Biochemist: The target is a 2EXR domain-containing protein from Pleosporales: MTVEPRTVNAELTHQTPTDREYYLISSTLVPAVLQACREAQNHGLYQKAFSELAVHGHGAQYVWVDFATDTIDIGESMFDSFKPVASSIQHLRFAREMQAEWFYHTEVEDVKYFVNAKEIWVVPLDGLFSCVGATEEHYWPCGDESVFFIDPDNRERVFRGPDGEDEIDTMYGPKEGMSR

The starting nanobody, numbered sequentially along its chain, is: QVQLVESGGGLVQAGGSLRLSCAASGNISNIYYVGWYRQTPGSQRELVATIKMNYDEEAGNTNYVDSVKGRFTISGDNAKNTVYLQMSSLKPEDTAVYYCNLHQYDPDIGKQQDYWGQGTQVTVSS

Backbone model:
């Protein structure tokens, strides 16, 4: 049985500022193959994940995930909130203003929690050019060549690692005057 | 939904000290970031210092711009949702309006949000 890669949304929320209980939510549907095929469940193609983040009676109690193939999209959720499960995530996706001071100087350090990440997919909300220098400036547990930058205005356009940053810089960076 | 009140500004002689406070109220998340920024007329607002606040942990990571390292200290009181900027060895070039910024994730809209205070004037005379 072959399982196609998918993007699984996993986010945390709370109901009030004084309620310190976060609970899991996900917009991703349960794979139909799990409902129709006991063999898929029995062979462990998908597992119940993120129960460490669940709160009884609130939101999702788990999300069906194949960590080897599924990309976990946490959106704009804080990295620190995923610390209890970060080591399970092999393919991470997140969205940030990459040049925002709070991200650039502070939160980006928490990417280190994803110690087993093989790929990290970044949606730069402040535009593709904000990614130039990112692999040099920050630590990426997956290695620089496994960081991907997704065009926020055309999600099919993807740039990979330092070479991808060079392509972005060429397209959007300042240009020298032409010599004859 | 979040209100920030800065206080502690004023007039001080060079070499003096001031302590700024930023008190946050409203729907404050368990994890949030506070930054102090400053601005002089005709210039862009510049970062001074940041701190990560986490209700379940002790004070988080701090960061400072080079021009204030060793002179300014940012700290937080989780119980009061209040962040302080202790400014020492003040110089005339530290004269500016100081703004508090709070940054947090808003799960209702699935986005991170910024909130700003009204600013407090710091004037350092020679």
């Amino acid at each position: 049985m072959t399982v196609e890669p998918r993007t699984v949304n996993a986010e945390l929320t709370h109901q009030t500022p004084t309620d310190r209980e976060y609970y899991l939510i996900s917009s991703t549907l349960v794979p139909a193959v799990l409902q129709a095929c006991r063999e898929a469940q029995n062979h462990g193609l998908y597992q119940k994940a993120f129960s460490e983040l669940a709160v009884h009676g609130h939101g999702a109690q788990y999300v069906w995930v194949d960590f080897a193939t599924d990309t976990i999209d946490i959106g704009e959720s804080m990295f620190d909130s995923f610390k209890p499960v970060a080591s399970s995530i092999q393919h991470l996706r997140f969205a940030r203003e990459m040049q925002a001071e709070w991200f650039y100087h502070t939160e980006v350090e928490d990417v280190k929690y994803f110690v087993n990440a093989k790929e990290i997919w970044v949606v730069p909300l402040d535009g593709l050019f904000s990614c130039v220098g990112a692999t040099e400036e920050h630590y990426w547990p997956c290695g620089d060549e496994s960081v991907f930058f997704i065009d926020p205005d055309n999600r099919e356009r993807v740039f990979r690692g330092p070479d991808g940053e060079d392509e972005i810089d060429t397209m959007y960076g300042p240009k020298e005057g032409m010599s004859r | 939904q979040v209100q920030l009140v800065e206080s502690g500004g004023g007039l001080v002689q060079a070499g003096g000290s001031l302590r700024l406070s930023c008190a946050a109220s409203g729907n404050i998340s368990n994890i949030y970031y506070v930054g102090w920024y400053r601005q002089t007329p005709g210039s862009q607002r510049e970062l001074v210092a940041t701190i990560k606040m986490n209700y379940d942990e002790e004070a988080g990571n701090t960061n400072y711009v080079d021009s204030v390292k060793g002179r300014f200290t940012i700290s937080g009181d989780n119980a009061k949702n209040t962040v302080y900027l202790q400014m020492s060895s003040l110089k005339p070039e530290d004269t500016a309006v100081y703004y508090c910024n709070l940054h947090q994730y808003d799960p209702d809209i699935g986005k991170q949000q910024d909130y700003w205070g009204q600013g407090t004037q710091v004037t350092v005379s020679s």

Structural biologist: All structures and binding outcomes here are computed, with no experiments behind them.

Biochemist: In the binder's CDR3, Y105 hydrogen-bonds to target E11 and rests against E76, S77 and M78. Does Y to H at position 105 raise binding?

Structural biologist: It doesn't; predicted binding falls, and no reliable pose emerges. The smaller ring may not span the same contacts. Tyrosine stays.

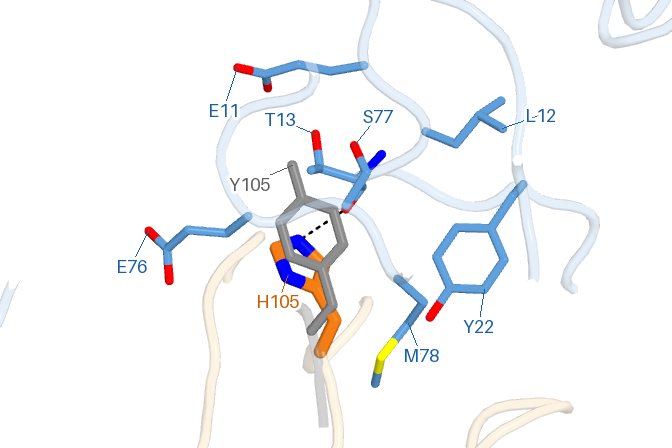
Y to H at position 105 near target E11 and M78, with the old side chain gray, the new orange and target residues blue. Only one of the repeated predictions is pictured each time, with dashes for its possible hydrogen bonds; a bond that most other predictions lack is treated as absent in the text.

Biochemist: Good or bad for binding: Y to F at position 105, against those same residues?

Structural biologist: Bad, in the prediction, with no convincing placement. Phenylalanine keeps the ring but lacks the hydroxyl, suggesting that the bond to target E11 matters.

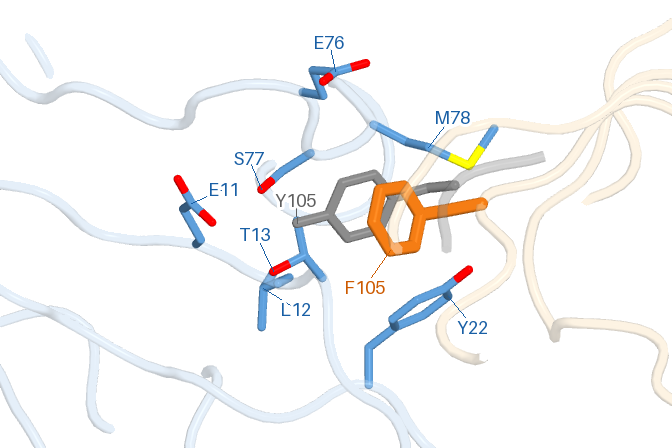
Y to F at position 105, near target E11 and E76.

Biochemist: Q112 in CDR3 touches target E76, M78, R96 and W102, hydrogen-bonding to E76 through both backbone and side chain. What's the effect of Q to I at position 112?

Structural biologist: Positive for predicted binding. Isoleucine loses the side-chain bond but keeps the other contacts, while binder P107 gains a backbone hydrogen bond to target T13. A branched hydrophobic residue probably suits the target's M78 and W102 better than a polar amide. This becomes the parent sequence.

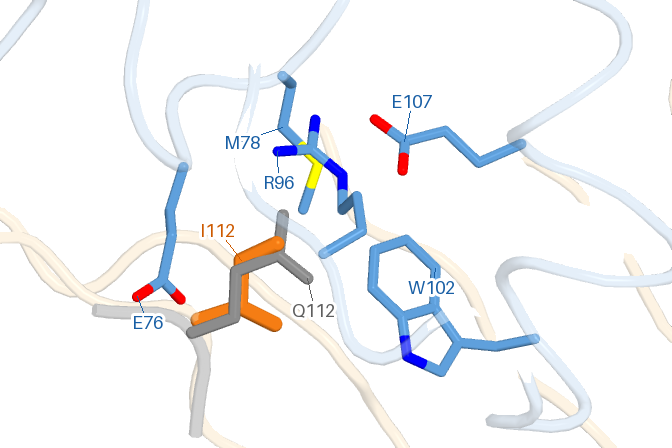
Q to I at position 112, near target M78, R96 and W102.

Biochemist: Binder Y105 still bonds to target E11. With Y to F at position 105 on this parent, is binding increased, decreased or unchanged?

Structural biologist: Greatly decreased, as modelled, and the pose is uncertain. The new isoleucine apparently cannot compensate for the missing hydroxyl.

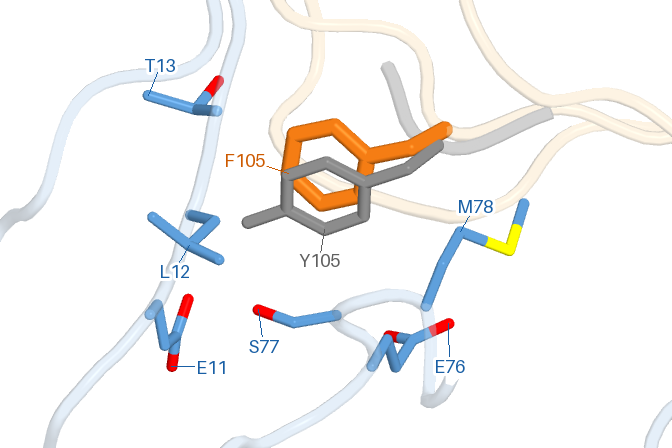
Y to F at position 105, near target E11 and S77.

Biochemist: P107 in CDR3 has that bond to target T13 and touches T13 and H14. Does P to L at position 107 favour or disfavour complex formation?

Structural biologist: It is predicted to disfavour it strongly. No dependable pose results. Proline restricts the backbone, so it may hold this loop in a shape that fits.

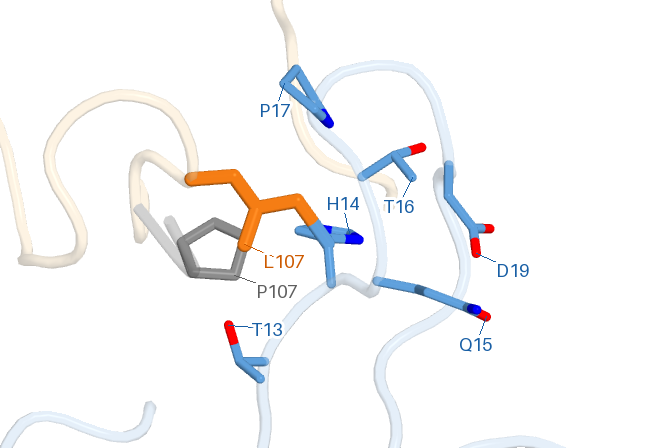
P to L at position 107, near target T13 and H14.

Biochemist: Back at the tyrosine contacting target E11, E76, S77 and M78, say whether Y to H at position 105 now raises binding.

Structural biologist: It doesn't; computed binding drops sharply, without a credible pose. Histidine can form hydrogen bonds, but probably lacks the reach needed here.

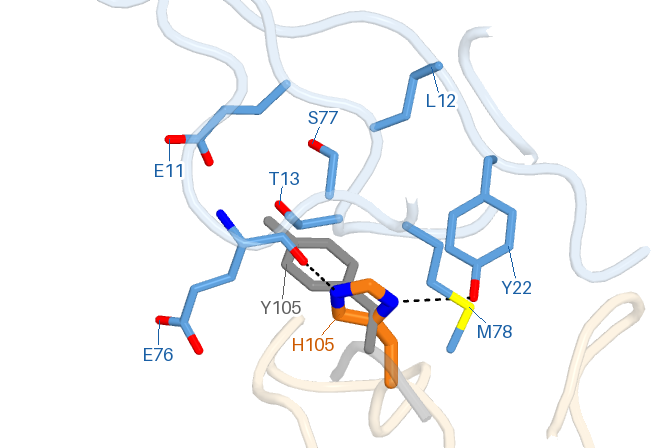
Y to H at position 105, near target E11 and E76.

Biochemist: And Y to D at position 105, replacing the same ring: good or bad?

Structural biologist: Very bad for predicted binding, with no trustworthy contacts to inspect. Aspartate removes the aromatic surface and would bring negative charge near target E11 and E76, which likely repel it.

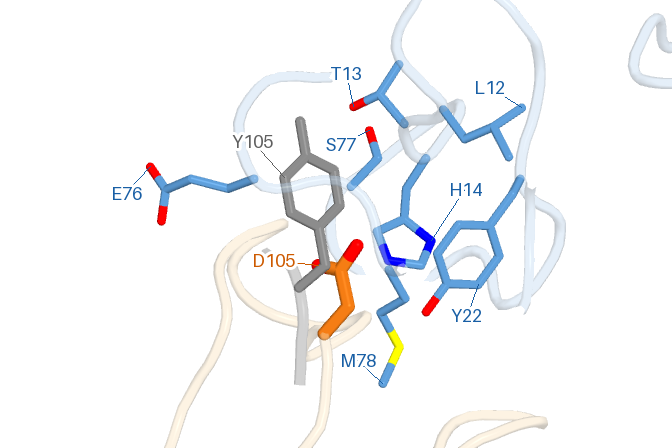
Y to D at position 105, near target E76, S77 and M78.

Biochemist: Binder I112 lies against target E76, M78, R96 and W102. What's the effect of I to M at position 112?

Structural biologist: Strongly negative, by prediction, and the binder cannot be placed reliably. Hydrophobicity alone seems insufficient: methionine is unbranched and flexible, like the original glutamine, so isoleucine's compact shape may be what helps.

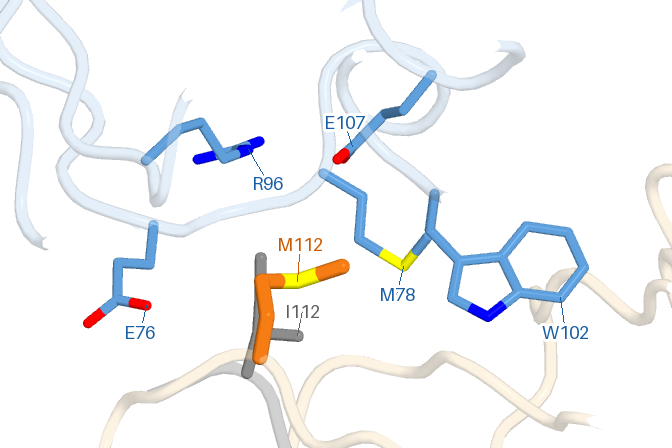
I to M at position 112, near target R96 and W102.

Biochemist: In CDR1, N30 hydrogen-bonds to the backbone of target R20 and touches Y22. How would you classify binding after N to S at position 30?

Structural biologist: Greatly increased, in the model. Serine rests against target R20 without either former interaction, and binder P107 loses its bond to target T13. A smaller residue may fit more easily, but these contacts don't explain the gain. The parent sequence now carries S30 and I112.

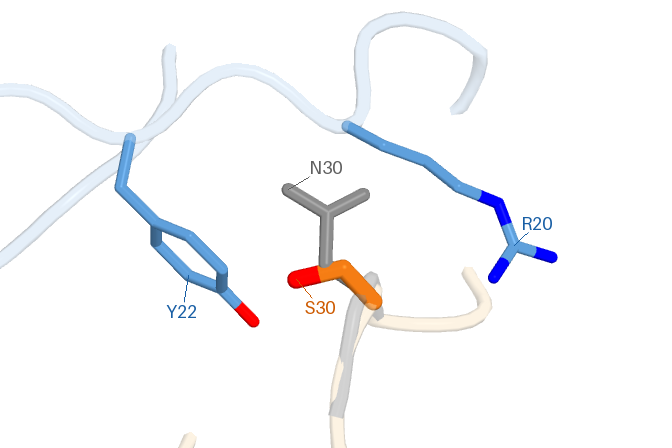
N to S at position 30, near target R20 and Y22.

Biochemist: H103 in CDR3 both touches and hydrogen-bonds to target W102. Is complex formation favoured or disfavoured by H to V at position 103?

Structural biologist: Disfavoured, the prediction says. Valine still touches the tryptophan but loses the bond, and the binder shifts. Its Y32, Y105 and P107 pick up target M78, H14 and P17 respectively, while its N27 leaves target P17 and its I31 leaves target M78 and D80. Histidine may help set the binder's orientation, and it stays.

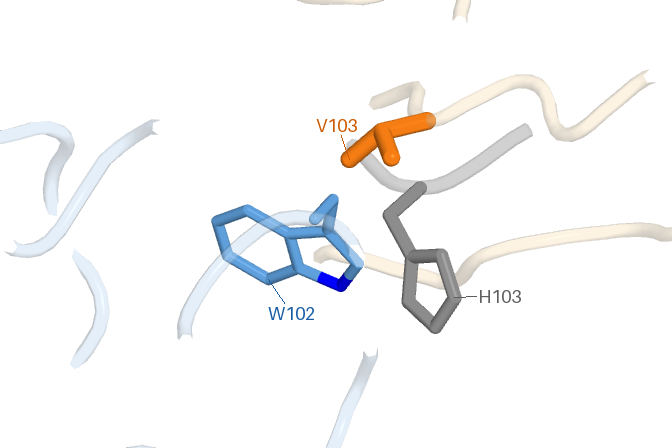
H to V at position 103, beside target W102.

Biochemist: Binder P107 now touches target T13 and H14 without the hydrogen bond. Does P to L at position 107 raise binding here?

Structural biologist: It doesn't; expected binding is much lower, again with no reliable pose. That points to proline's shape or rigidity mattering beyond the bond.

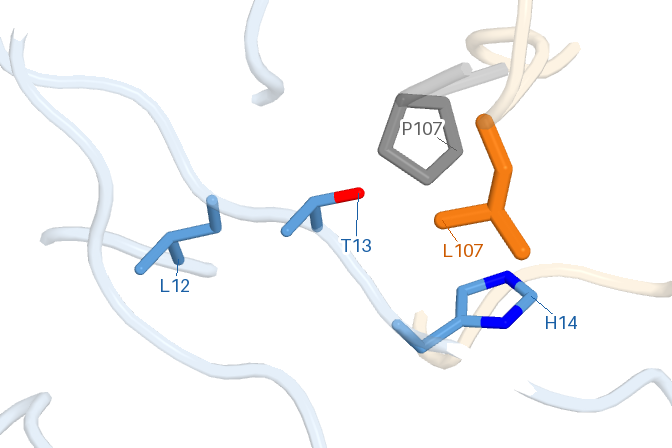
P to L at position 107, overlaid on the parent's pose near target T13 and H14.

Biochemist: Binder Y105 retains its contacts with target E11, E76, S77 and M78. Good or bad alongside the new serine: Y to F at position 105?

Structural biologist: Very bad, as computed. The variant has no convincing placement, so the hydroxyl appears important even in this improved parent.

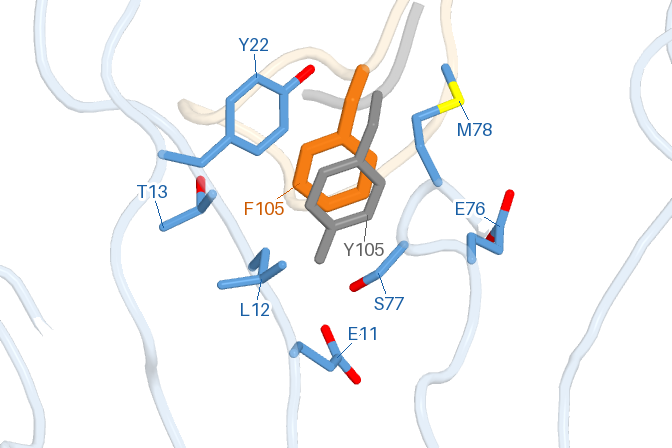
Y to F at position 105, near target E11 and M78.

Biochemist: G26 in CDR1 only grazes target P17. What's the effect of G to V at position 26?

Structural biologist: Strongly negative for modelled binding. Valine makes no lasting target contact. Binder S29 gains a hydrogen bond to the backbone of target R20, but binder N27 and I31 lose touch with target P17 and S81 respectively, and binder N54 loses its bond to target D80. Glycine may permit a loop conformation that valine resists.

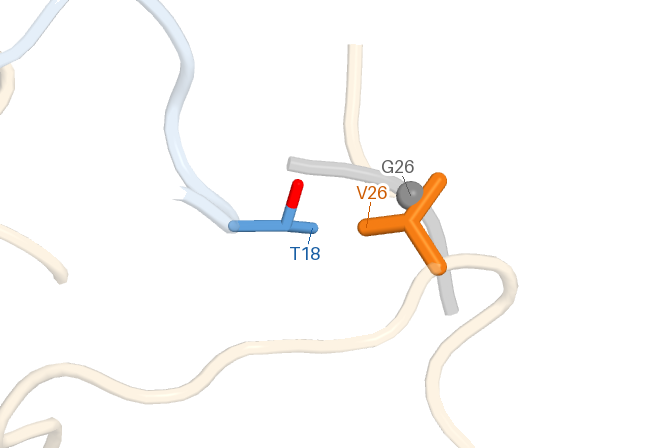
G to V at position 26, near target T18.

Biochemist: Y33 in CDR1 contacts target M78, W102, T106 and E107, and hydrogen-bonds to D110. Classify binding after Y to L at position 33.

Structural biologist: Sharply decreased, in the prediction. Leucine keeps target M78, W102 and T106 but loses E107 and D110. This site seems to need tyrosine's length and polar tip as well as its hydrophobic surface.

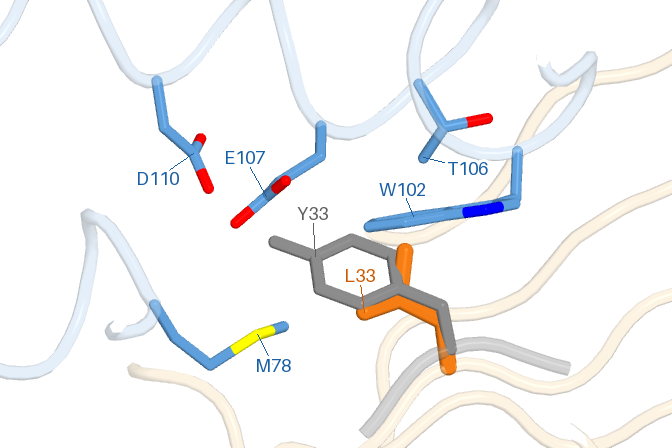
Y to L at position 33, near target W102, E107 and D110.

Biochemist: I31, also in CDR1, sits against target M78, D80 and S81. Is the complex favoured or disfavoured by I to L at position 31?

Structural biologist: Favoured, as modelled. Leucine keeps target M78 and D80 but gives up S81, while binder framework residue N63 gains a hydrogen bond to target T106. Moving the side chain's branch may let the binder settle better. This mutation joins the parent sequence.

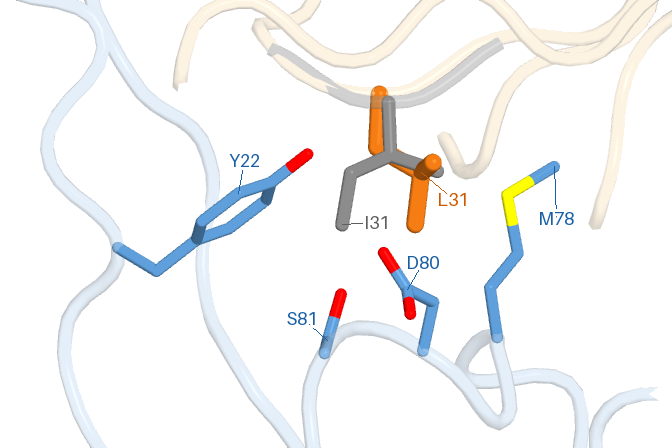
I to L at position 31, near target M78, D80 and S81.

Biochemist: Binder Y105 now touches target E76 and S77 and still bonds to E11. Say whether Y to D at position 105 raises binding.

Structural biologist: It doesn't; predicted binding falls steeply, leaving no dependable pose. Lost ring contacts and repulsion from the target's glutamates remain the likely causes.

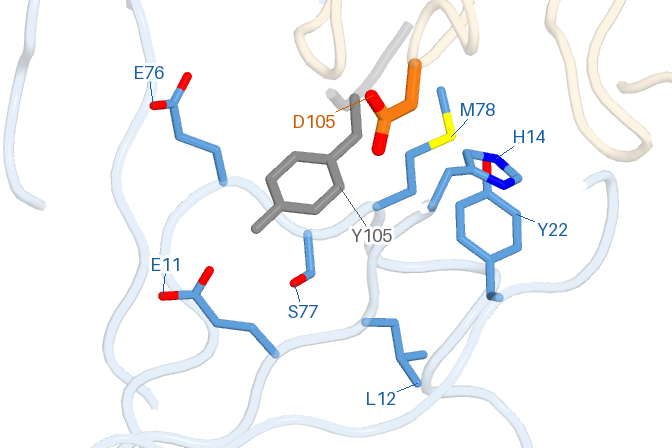
Y to D at position 105, near target E11 and E76.

Biochemist: Which design is best overall?

Structural biologist: The one combining N to S at position 30, I to L at position 31 and Q to I at position 112. Its interface is confidently modelled, and its predicted binding is far better than the starting nanobody's: QVQLVESGGGLVQAGGSLRLSCAASGNISSLYYVGWYRQTPGSQRELVATIKMNYDEEAGNTNYVDSVKGRFTISGDNAKNTVYLQMSSLKPEDTAVYYCNLHQYDPDIGKIQDYWGQGTQVTVSS

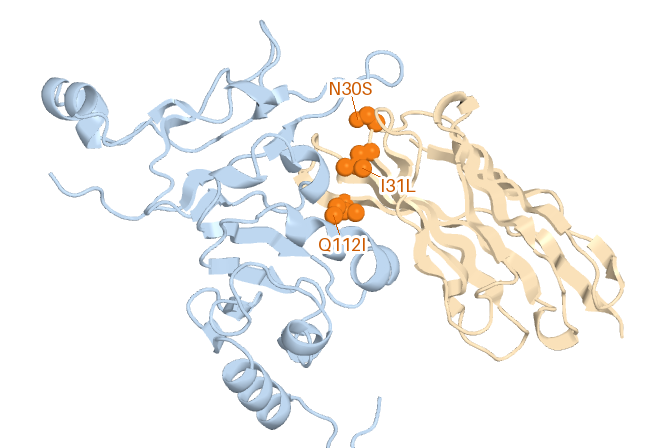
The final complex, with the target pale blue, the binder pale orange and the changed side chains S30, L31 and I112 as orange spheres.

Biochemist: What does this target want from a binder?

Structural biologist: The predictions favour rings that both pack and hydrogen-bond: binder Y105 reaching target E11, binder Y33 reaching target D110, and binder H103 meeting target W102. They prefer branched hydrophobic residues at binder positions 112 and 31, isoleucine and leucine respectively, and a small serine at 30 beside target R20. Binder K52 forms salt bridges with target D80 and D110, though no variant tests its contribution.

They also favour keeping the binder's G26 and P107, probably for loop shape. They argue against methionine at 112, against replacing the rings at 33 and 103 with aliphatic side chains, and most consistently against removing the hydroxyl, shortening the side chain or adding negative charge at 105.